Biochemist: What is the target, and where does the antibody sit?

Structural biologist: It is an aureocin A53 family class IId bacteriocin from Microbacterium. The Fv covers a helical surface mixing aromatic, aliphatic and charged side chains. All structures here are predicted, and each effect comes from comparing computed interfaces, not from measurement.

Biochemist: The target sequence is: MGWLKWAKKIYELVRYIGGKVGSWGAAKTKKMIAWVWDNKGTIYKWLERGSTIAWIAGEIYRRLFG

The starting design is: VH: EVQLVESGGGLVQPGGSLRLSCAASGFTYDFYFMHWVRQAPGKGLEWVARIIVGADSIRYADSVKGRFTISADTSKNTAYLQMNSLRAEDTAVYYCSRRDVFTDPSKTVWGQGTLVTVSS VL: DIQMTQSPSSLSASVGDRVTITCRASQDIFYDLAWYQQKPGKAPKLLIYSADSLQSGVPSRFSGSRSGTDFTLTISSLQPEDFATYYCQQNLSPPWTFGQGTKVEIK

The predicted pose of the binder on its target:
């Protein structure tokens, strides 16, 4: 089974959030990236349910700032 | 190539304080993980603390909460571990390790360690 | 907190032997498990990350695998430089706990 792809998806998510620095600002994007690394289990469960990288980033934003 | 050098270890009385430094040389970014991991003589590895420099996100092991403070000075490319209220069980070699937030674990760099001895 | 139970605590083996070291996580950690090698007086060296991904520069005789919460490090044919202590570490969530270590000694 390809569980290694979830590890790669964490890096994809981190890069996606980093690419949003113009939209969200540096402080928020860094806070979101820190949350990703501390909450990988939650992210893996969202990926298992078929959530997209964009949806996951939006959900993190809402949880931290929303 | 990034290299890490720990310093500040030594002999200290129980209840005393020490500040460890982890100086990075070479190319660096302002957004990275820094961990402290310790190893008591003849014992296994114990994770102690982590800062995500740039996000100011900090975590401590329960054994050191309230006594140790991790910090970083990006202008000096150096992370610190302030250790207060030291106990005999804090005697260990302290390693630092570092990884850029955007890289995988294979890019982690370790220092060679600094010895802290807490003894009367 | 996630506990990592590593076994055996030590083993004796000869050059050429197949060596197997096991770590069990107290809860699901997916593939977020690393294996380290440590020699006396040296910093730990990463061998395997993400449970089964071989670190660059590490010989192919090292491999990692996962079955549920049980993780295995295998050395297919032990070499003289492989006598060391091995640690697993979970890196799913803080605190990032290590197993207690396995010392591999020459027979």
């Amino acid at each position: 089974m390809g569980w290694l792809k979830w590890a790669k998806k964490i890096y994809e998510l981190v890069r996606y959030i980093g690419g949003k620095v113009g939209s969200w600002g540096a402080a928020k994007t860094k806070k979101m990236i820190a949350w990703v690394w501390d909450n990988k289990g939650t992210i893996y469960k969202w990926l298992e349910r078929g959530s997209t990288i964009a949806w996951i980033a939006g959900e993190i934003y809402r949880r931290l700032f929303g | 190539e990034v290299q890490l050098v720990e310093s500040g270890g030594g002999l200290v009385q129980p209840g005393g304080s020490l500040r460890l430094s982890c100086a990075a040389s070479g190319f660096t970014y302002d957004f990275y993980f820094m961990h402290w991991v310790r190893q008591a003589p003849g014992k296994g590895l114990e994770w102690v603390a982590r800062i995500i420099v740039g996000a100011d996100s900090i975590r401590y092991a329960d054994s050191v909460k309230g006594r140790f403070t991790i910090s970083a000075d990006t202008s000096k490319n150096t992370a610190y571990l302030q250790m207060n209220s030291l106990r005999a069980e804090d005697t260990a070699v302290y390693y630092c390790s570092r990884r850029d937030v955007f890289t995988d674990p294979s890019k982690t760099v370790w220092g060679q360690g600094t010895l802290v001895t807490v003894s009367s | 907190d996630i506990q990592m139970t590593q076994s055996p605590s030590s083993l004796s083996a000869s050059v050429g032997d197949r060596v197997t070291i096991t770590c069990r996580a107290s809860q699901d950690i997916f593939y977020d498990l690393a294996w380290y090698q440590q020699k006396p007086g040296k910093a730990p060296k990463l061998l395997i990350y993400s449970a089964d991904s071989l670190q660059s520069g590490v010989p192919s005789r090292f491999s990692g695998s996962r079955s549920g919460t049980d993780f295995t490090l295998t050395i297919s044919s032990l070499q003289p430089e492989d006598f060391a202590t091995y640690y697993c570490q979970q890196n799913l969530s803080p605190p990032w706990t290590f197993g207690q270590g396995t010392k591999v000694e020459i027979k």

Numbering is sequential along each chain. Antibody residues are marked heavy or light; the rest are the target's. Each candidate builds on the best design so far, the template. What do heavy G54L and light D32N do?

Structural biologist: Heavy G54 grazes K30; light D32 forms a salt bridge with K40 and a hydrogen bond with Y44. The pair is predicted to weaken binding. Leucine packs against K30 and asparagine hydrogen-bonds to K40 and Y44, so the lost charge is the likely cost.

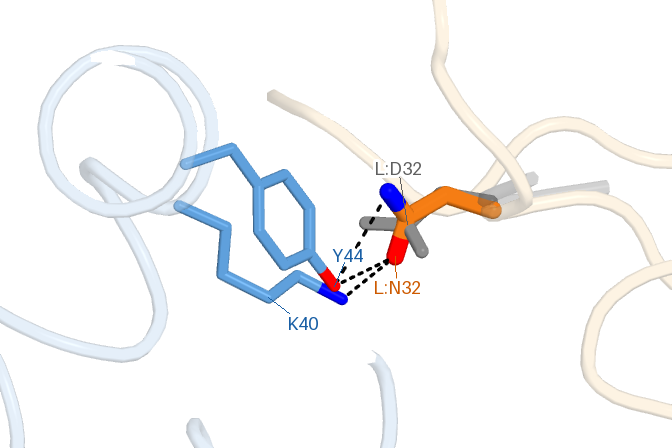
Light D32N beside target K40 and Y44, with the old side chain gray, the new one orange and target residues blue. The close-ups each come from a single predicted structure, whose polar contacts are dashed; the discussion ignores those that don't recur across predictions.

Biochemist: What about heavy F102V with light F30M?

Structural biologist: Heavy F102 rests on V14 and I33, light F30 on Y44. The predicted effect is negative. Methionine keeps Y44 and adds W6, but valine only brushes Y11 and V14, perhaps too short for that hydrophobic patch.

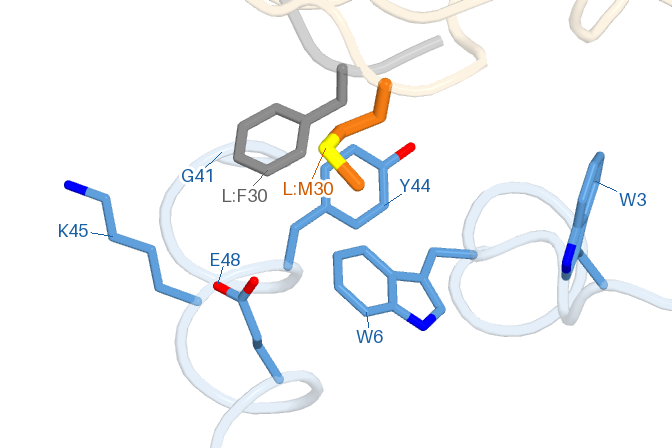
Light F30M near target W6 and Y44.

Biochemist: And heavy I52K, light F30D and light D32T?

Structural biologist: Heavy I52 touches A34, both light residues meet Y44, and light D32 pairs with K40. This is predicted to destabilize the complex severely. No reliable pose emerges, so contacts cannot explain it, though charging two hydrophobic positions while removing a salt bridge is plausibly costly.

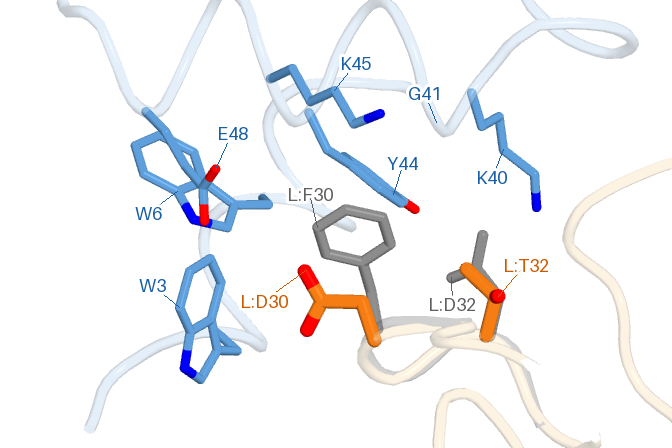
Light F30D and D32T laid onto the template's pose, near target K40 and Y44.

Biochemist: How do heavy F31L and light D52G fare?

Structural biologist: Heavy F31 lies against K30 and I33; light D52 has no stable contact. They are predicted to be harmless, and the template stays. Leucine keeps both contacts, apparently supplying enough nonpolar surface, while glycine remains uninvolved.

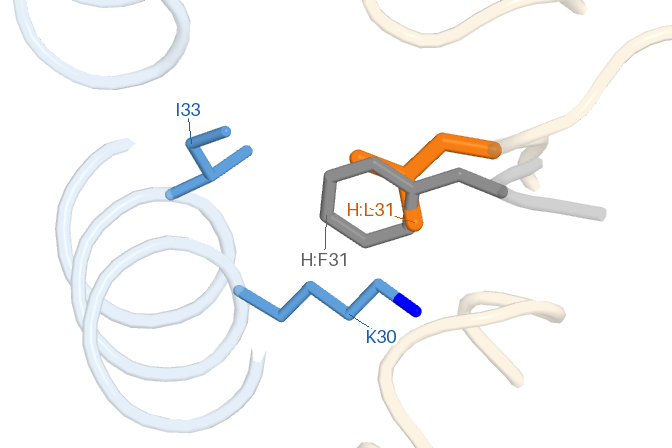
Heavy F31L beside target K30 and I33.

Biochemist: Heavy F102M with light S50K?

Structural biologist: The phenylalanine covers V14 and I33, and the serine skims A7. The predicted effect is neutral. Methionine retains V14; lysine reaches W3 but nears the positive K40, so gains and losses may cancel.

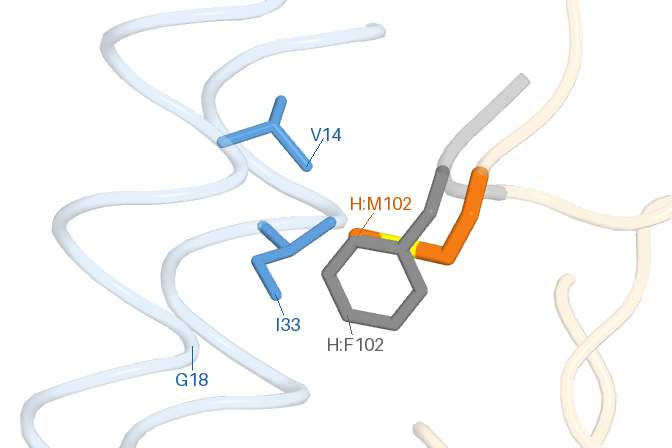
Heavy F102M near target V14, G18 and I33.

Biochemist: What happens with heavy F33Y, light Y31F and light L92F?

Structural biologist: Heavy F33 contacts W37, light Y31 contacts W3, and light L92 sits against K40 and Y44. This candidate is predicted to be harmful. Heavy Y33 keeps W37, but light F31 shifts to W6 and light F92 trades K40 for G41. That bulkier ring may fit poorly, though no change is isolated.

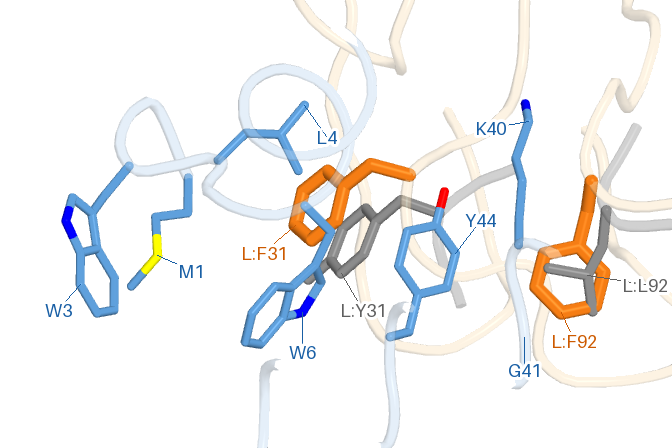
Light L92F and Y31F among target W3, W6, K40, G41 and Y44.

Biochemist: And heavy F31M, heavy F102Y and light F30Y?

Structural biologist: Heavy F31 touches K30 and I33, heavy F102 touches V14 and I33, and light F30 touches Y44. Together the changes are predicted to strengthen binding, and all enter the template. Those contacts persist, light Y30 adds W6 and E48, and heavy S57 gains a hydrogen bond to D38. Tyrosine may suit that partly polar edge near E48, but the credit is shared.

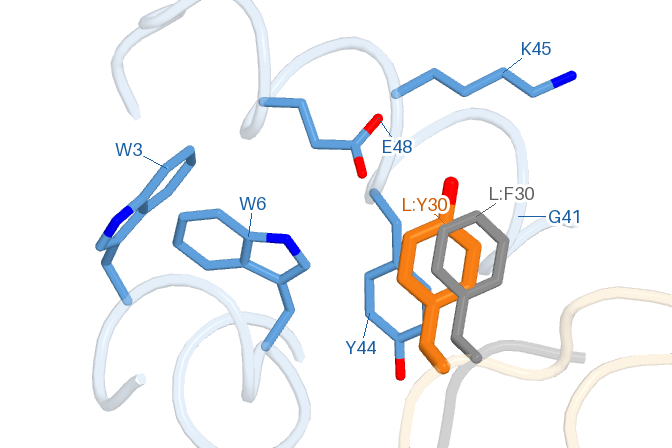
Light F30Y near target W6, Y44 and E48.

Biochemist: What of light Y30F with light Y31W?

Structural biologist: Light Y30 spans W6, Y44 and E48, while light Y31 now lacks a consistent partner. Predicted binding is about unchanged. Phenylalanine keeps only Y44, and tryptophan picks up W3, possibly compensating.

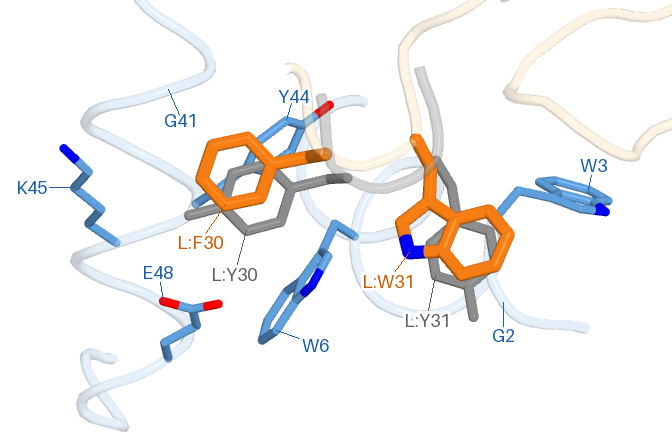
Light Y30F and Y31W near target W3, W6, Y44 and E48.

Biochemist: Heavy A55L, light Y31N and light D32W?

Structural biologist: Heavy A55 grazes K30 and A34, light Y31 is unengaged, and light D32 holds K40 and Y44. The predicted effect is strongly negative. Leucine meets K30 and I33 while heavy M31 loses both, and asparagine skims the target's N-terminus. Tryptophan leans on K40 without the salt bridge or hydrogen bond. Lost polar pairing and crowding could both contribute.

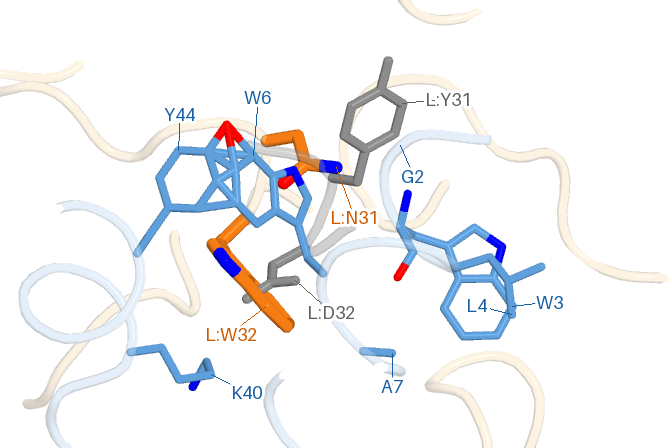
Light D32W and Y31N near target W3, W6, K40 and Y44.

Biochemist: How about light Y30R and light W96N?

Structural biologist: The tyrosine lies against W6, Y44 and E48; the tryptophan hardly reaches D38. The pair is predicted to stabilize the complex and joins the template. Arginine keeps Y44 and forms a salt bridge with E48, while asparagine makes no lasting contact. A long, positively tipped side chain seems suited to a ring beside an acid, though removing tryptophan may also matter.

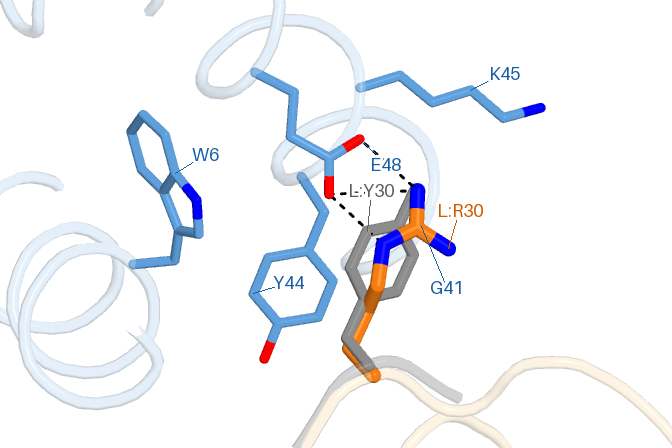
Light Y30R beside target Y44 and E48.

Biochemist: And heavy G54L with light D32Y?

Structural biologist: The glycine brushes K30, and the aspartate engages K40 and Y44. This is predicted to weaken binding greatly. Leucine again meets K30. Tyrosine contacts K40 and hydrogen-bonds to Y44, but has no charge, and light L92 loses Y44. Added packing apparently cannot replace the salt bridge.

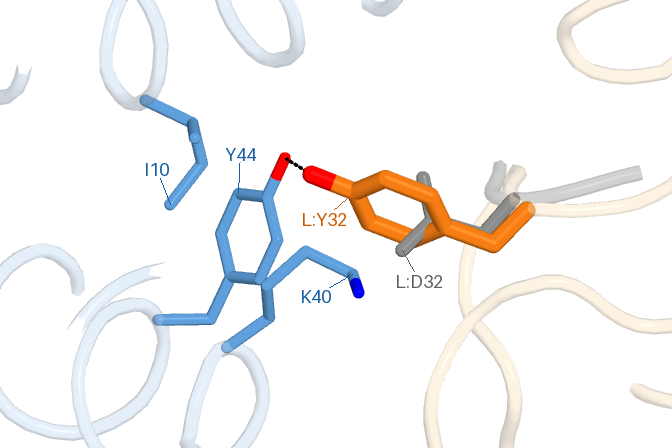
Light D32Y near target I10, K40 and Y44.

Biochemist: What do heavy K107H, light R30Y and light Y31F do?

Structural biologist: Heavy K107 has no regular partner, light R30 meets Y44 and E48, and light Y31 now touches W3. They are predicted to be harmless, without improving the template. Histidine stays uninvolved, phenylalanine keeps W3, and tyrosine covers W3, W6 and Y44. Aromatic packing may offset losing the E48 salt bridge.

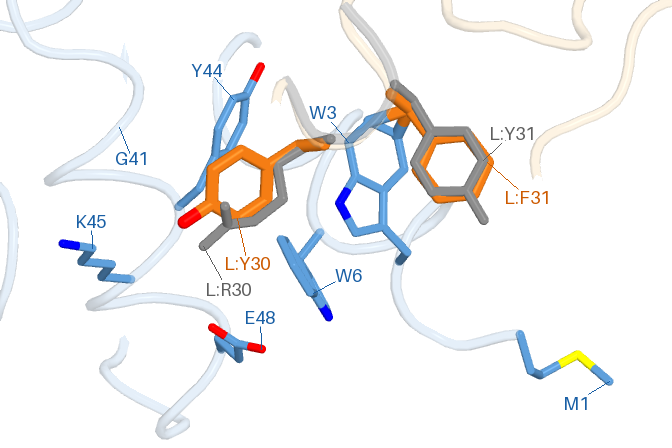
Light R30Y and Y31F near target W3, W6, Y44 and E48.

Biochemist: Light S50A with light L92V?

Structural biologist: Here the serine rests on W3, the leucine on K40 and Y44. The changes are predicted to destabilize the complex. Alanine only grazes A7 and valine only grazes K40, suggesting that the smaller side chains lose useful packing.

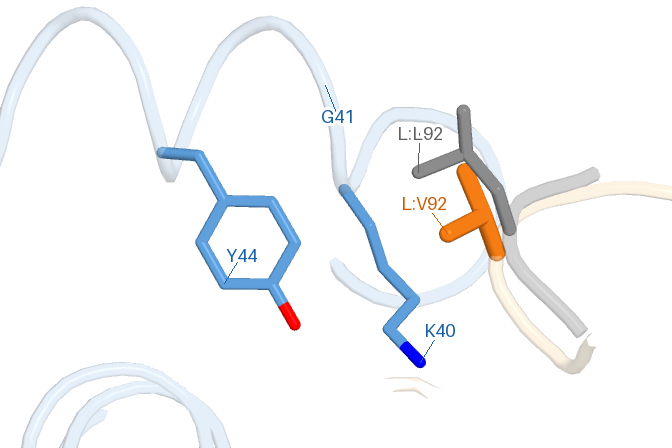
Light L92V beside target K40, G41 and Y44.

Biochemist: What about heavy Y102F, light D32N and light L92D?

Structural biologist: Heavy Y102 covers V14, R15 and I33; both light residues engage K40 and Y44. This candidate is predicted to be very harmful. Phenylalanine retains V14 and I33 and exchanges R15 for G18. Asparagine keeps only hydrogen bonds, and the new aspartate scarcely reaches K40 or Y44, so the light changes are the likelier cause.

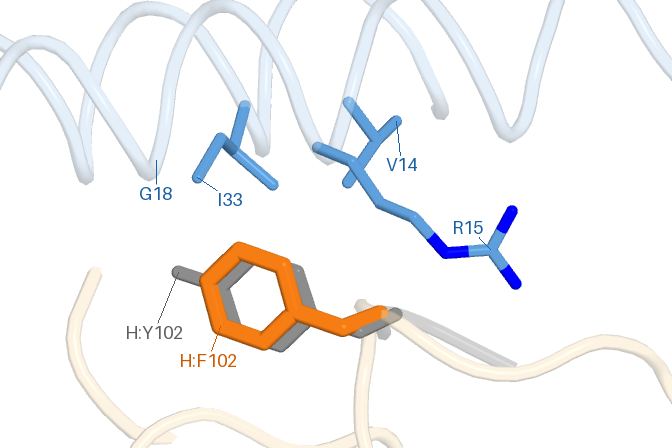
Heavy Y102F near target V14, R15, G18 and I33.

Biochemist: And heavy R50K with heavy Y102N?

Structural biologist: The arginine pairs with D38, and the tyrosine lies across V14, R15 and I33. The predicted effect is large and negative. Lysine preserves the salt bridge, whereas asparagine just brushes V14. Lost packing may contribute, but lysine could also be an imperfect substitute for arginine.

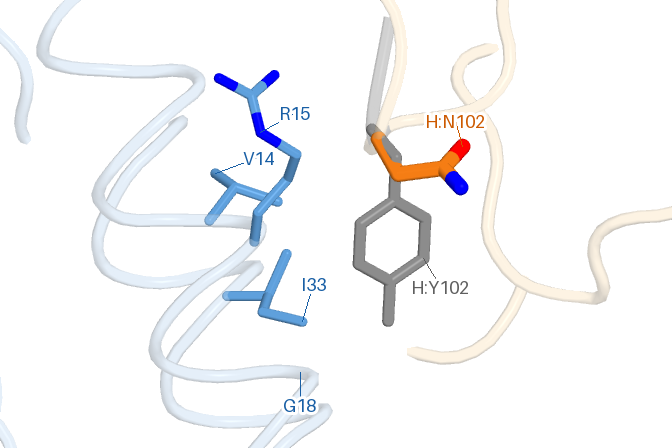
Heavy Y102N near target V14, R15 and I33.

Biochemist: How do heavy R50L and light S50R fare?

Structural biologist: Heavy R50 bridges to D38, and light S50 touches W3. The pair is predicted to weaken binding. Leucine loses D38, and the new arginine lies against the positive K8, probably adding repulsion to a lost attraction.

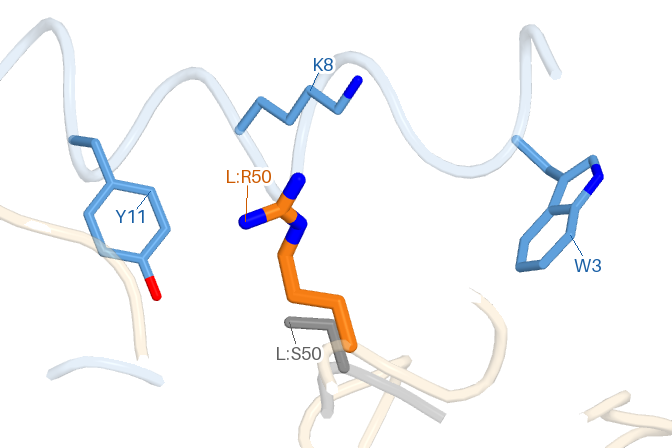
Light S50R near target W3, K8 and Y11.

Biochemist: Heavy Y102K with light S53N?

Structural biologist: The tyrosine contacts V14, R15 and I33; the serine skims W3. The predicted effect is neutral, so the template stays. Lysine only grazes Y11, V14 and R15, and asparagine has no firm contact. The contacts do not explain this tolerance, so lost packing alone cannot account for the other results at heavy 102.

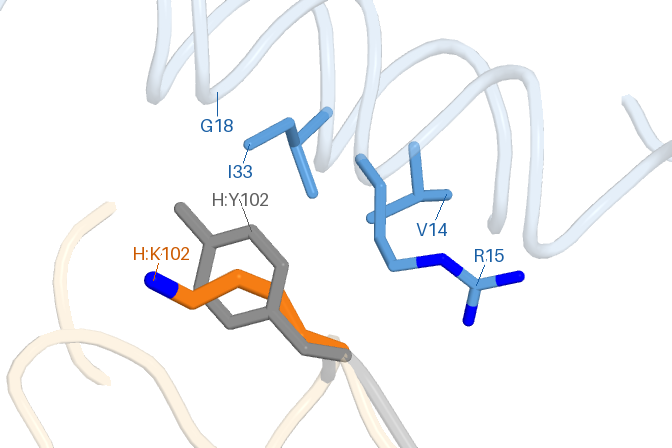
Heavy Y102K near target V14, R15 and I33.

Biochemist: Which design comes out best overall?

Structural biologist: The one carrying heavy F31M, heavy F102Y, light F30R and light W96N. Together these are predicted to strengthen binding over the start, with a confidently modelled interface.

Its sequence is: VH: EVQLVESGGGLVQPGGSLRLSCAASGFTYDMYFMHWVRQAPGKGLEWVARIIVGADSIRYADSVKGRFTISADTSKNTAYLQMNSLRAEDTAVYYCSRRDVYTDPSKTVWGQGTLVTVSS VL: DIQMTQSPSSLSASVGDRVTITCRASQDIRYDLAWYQQKPGKAPKLLIYSADSLQSGVPSRFSGSRSGTDFTLTISSLQPEDFATYYCQQNLSPPNTFGQGTKVEIK

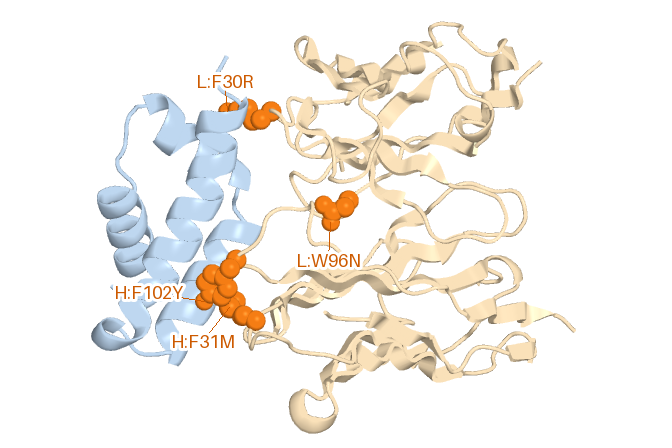
The whole final complex, with the target pale blue, the binder pale orange and side chains that differ from the start as orange spheres.

Biochemist: So what does this target want from a binder?

Structural biologist: The predictions most consistently favor aspartate at light 32, facing K40 and Y44, with leucine at light 92 packing alongside. Every candidate replacing either fares worse, although always with other changes present. At light 30 they favor arginine or an aromatic ring against Y44, and light 31 accepts different aromatics near W3.

On the heavy side, the favored design surrounds D38 with heavy R50, S57 and R59, and covers I33, A34 and W37 with nonpolar side chains at heavy 31, 33, 52 and 101. Heavy 102 carries tyrosine and tolerates other long side chains, while the shorter valine and asparagine appear only in poorer candidates.

The predictions argue against neutralizing or enlarging light 32, shortening or bulking up light 92, removing the positive charge facing D38, and placing arginine against K8.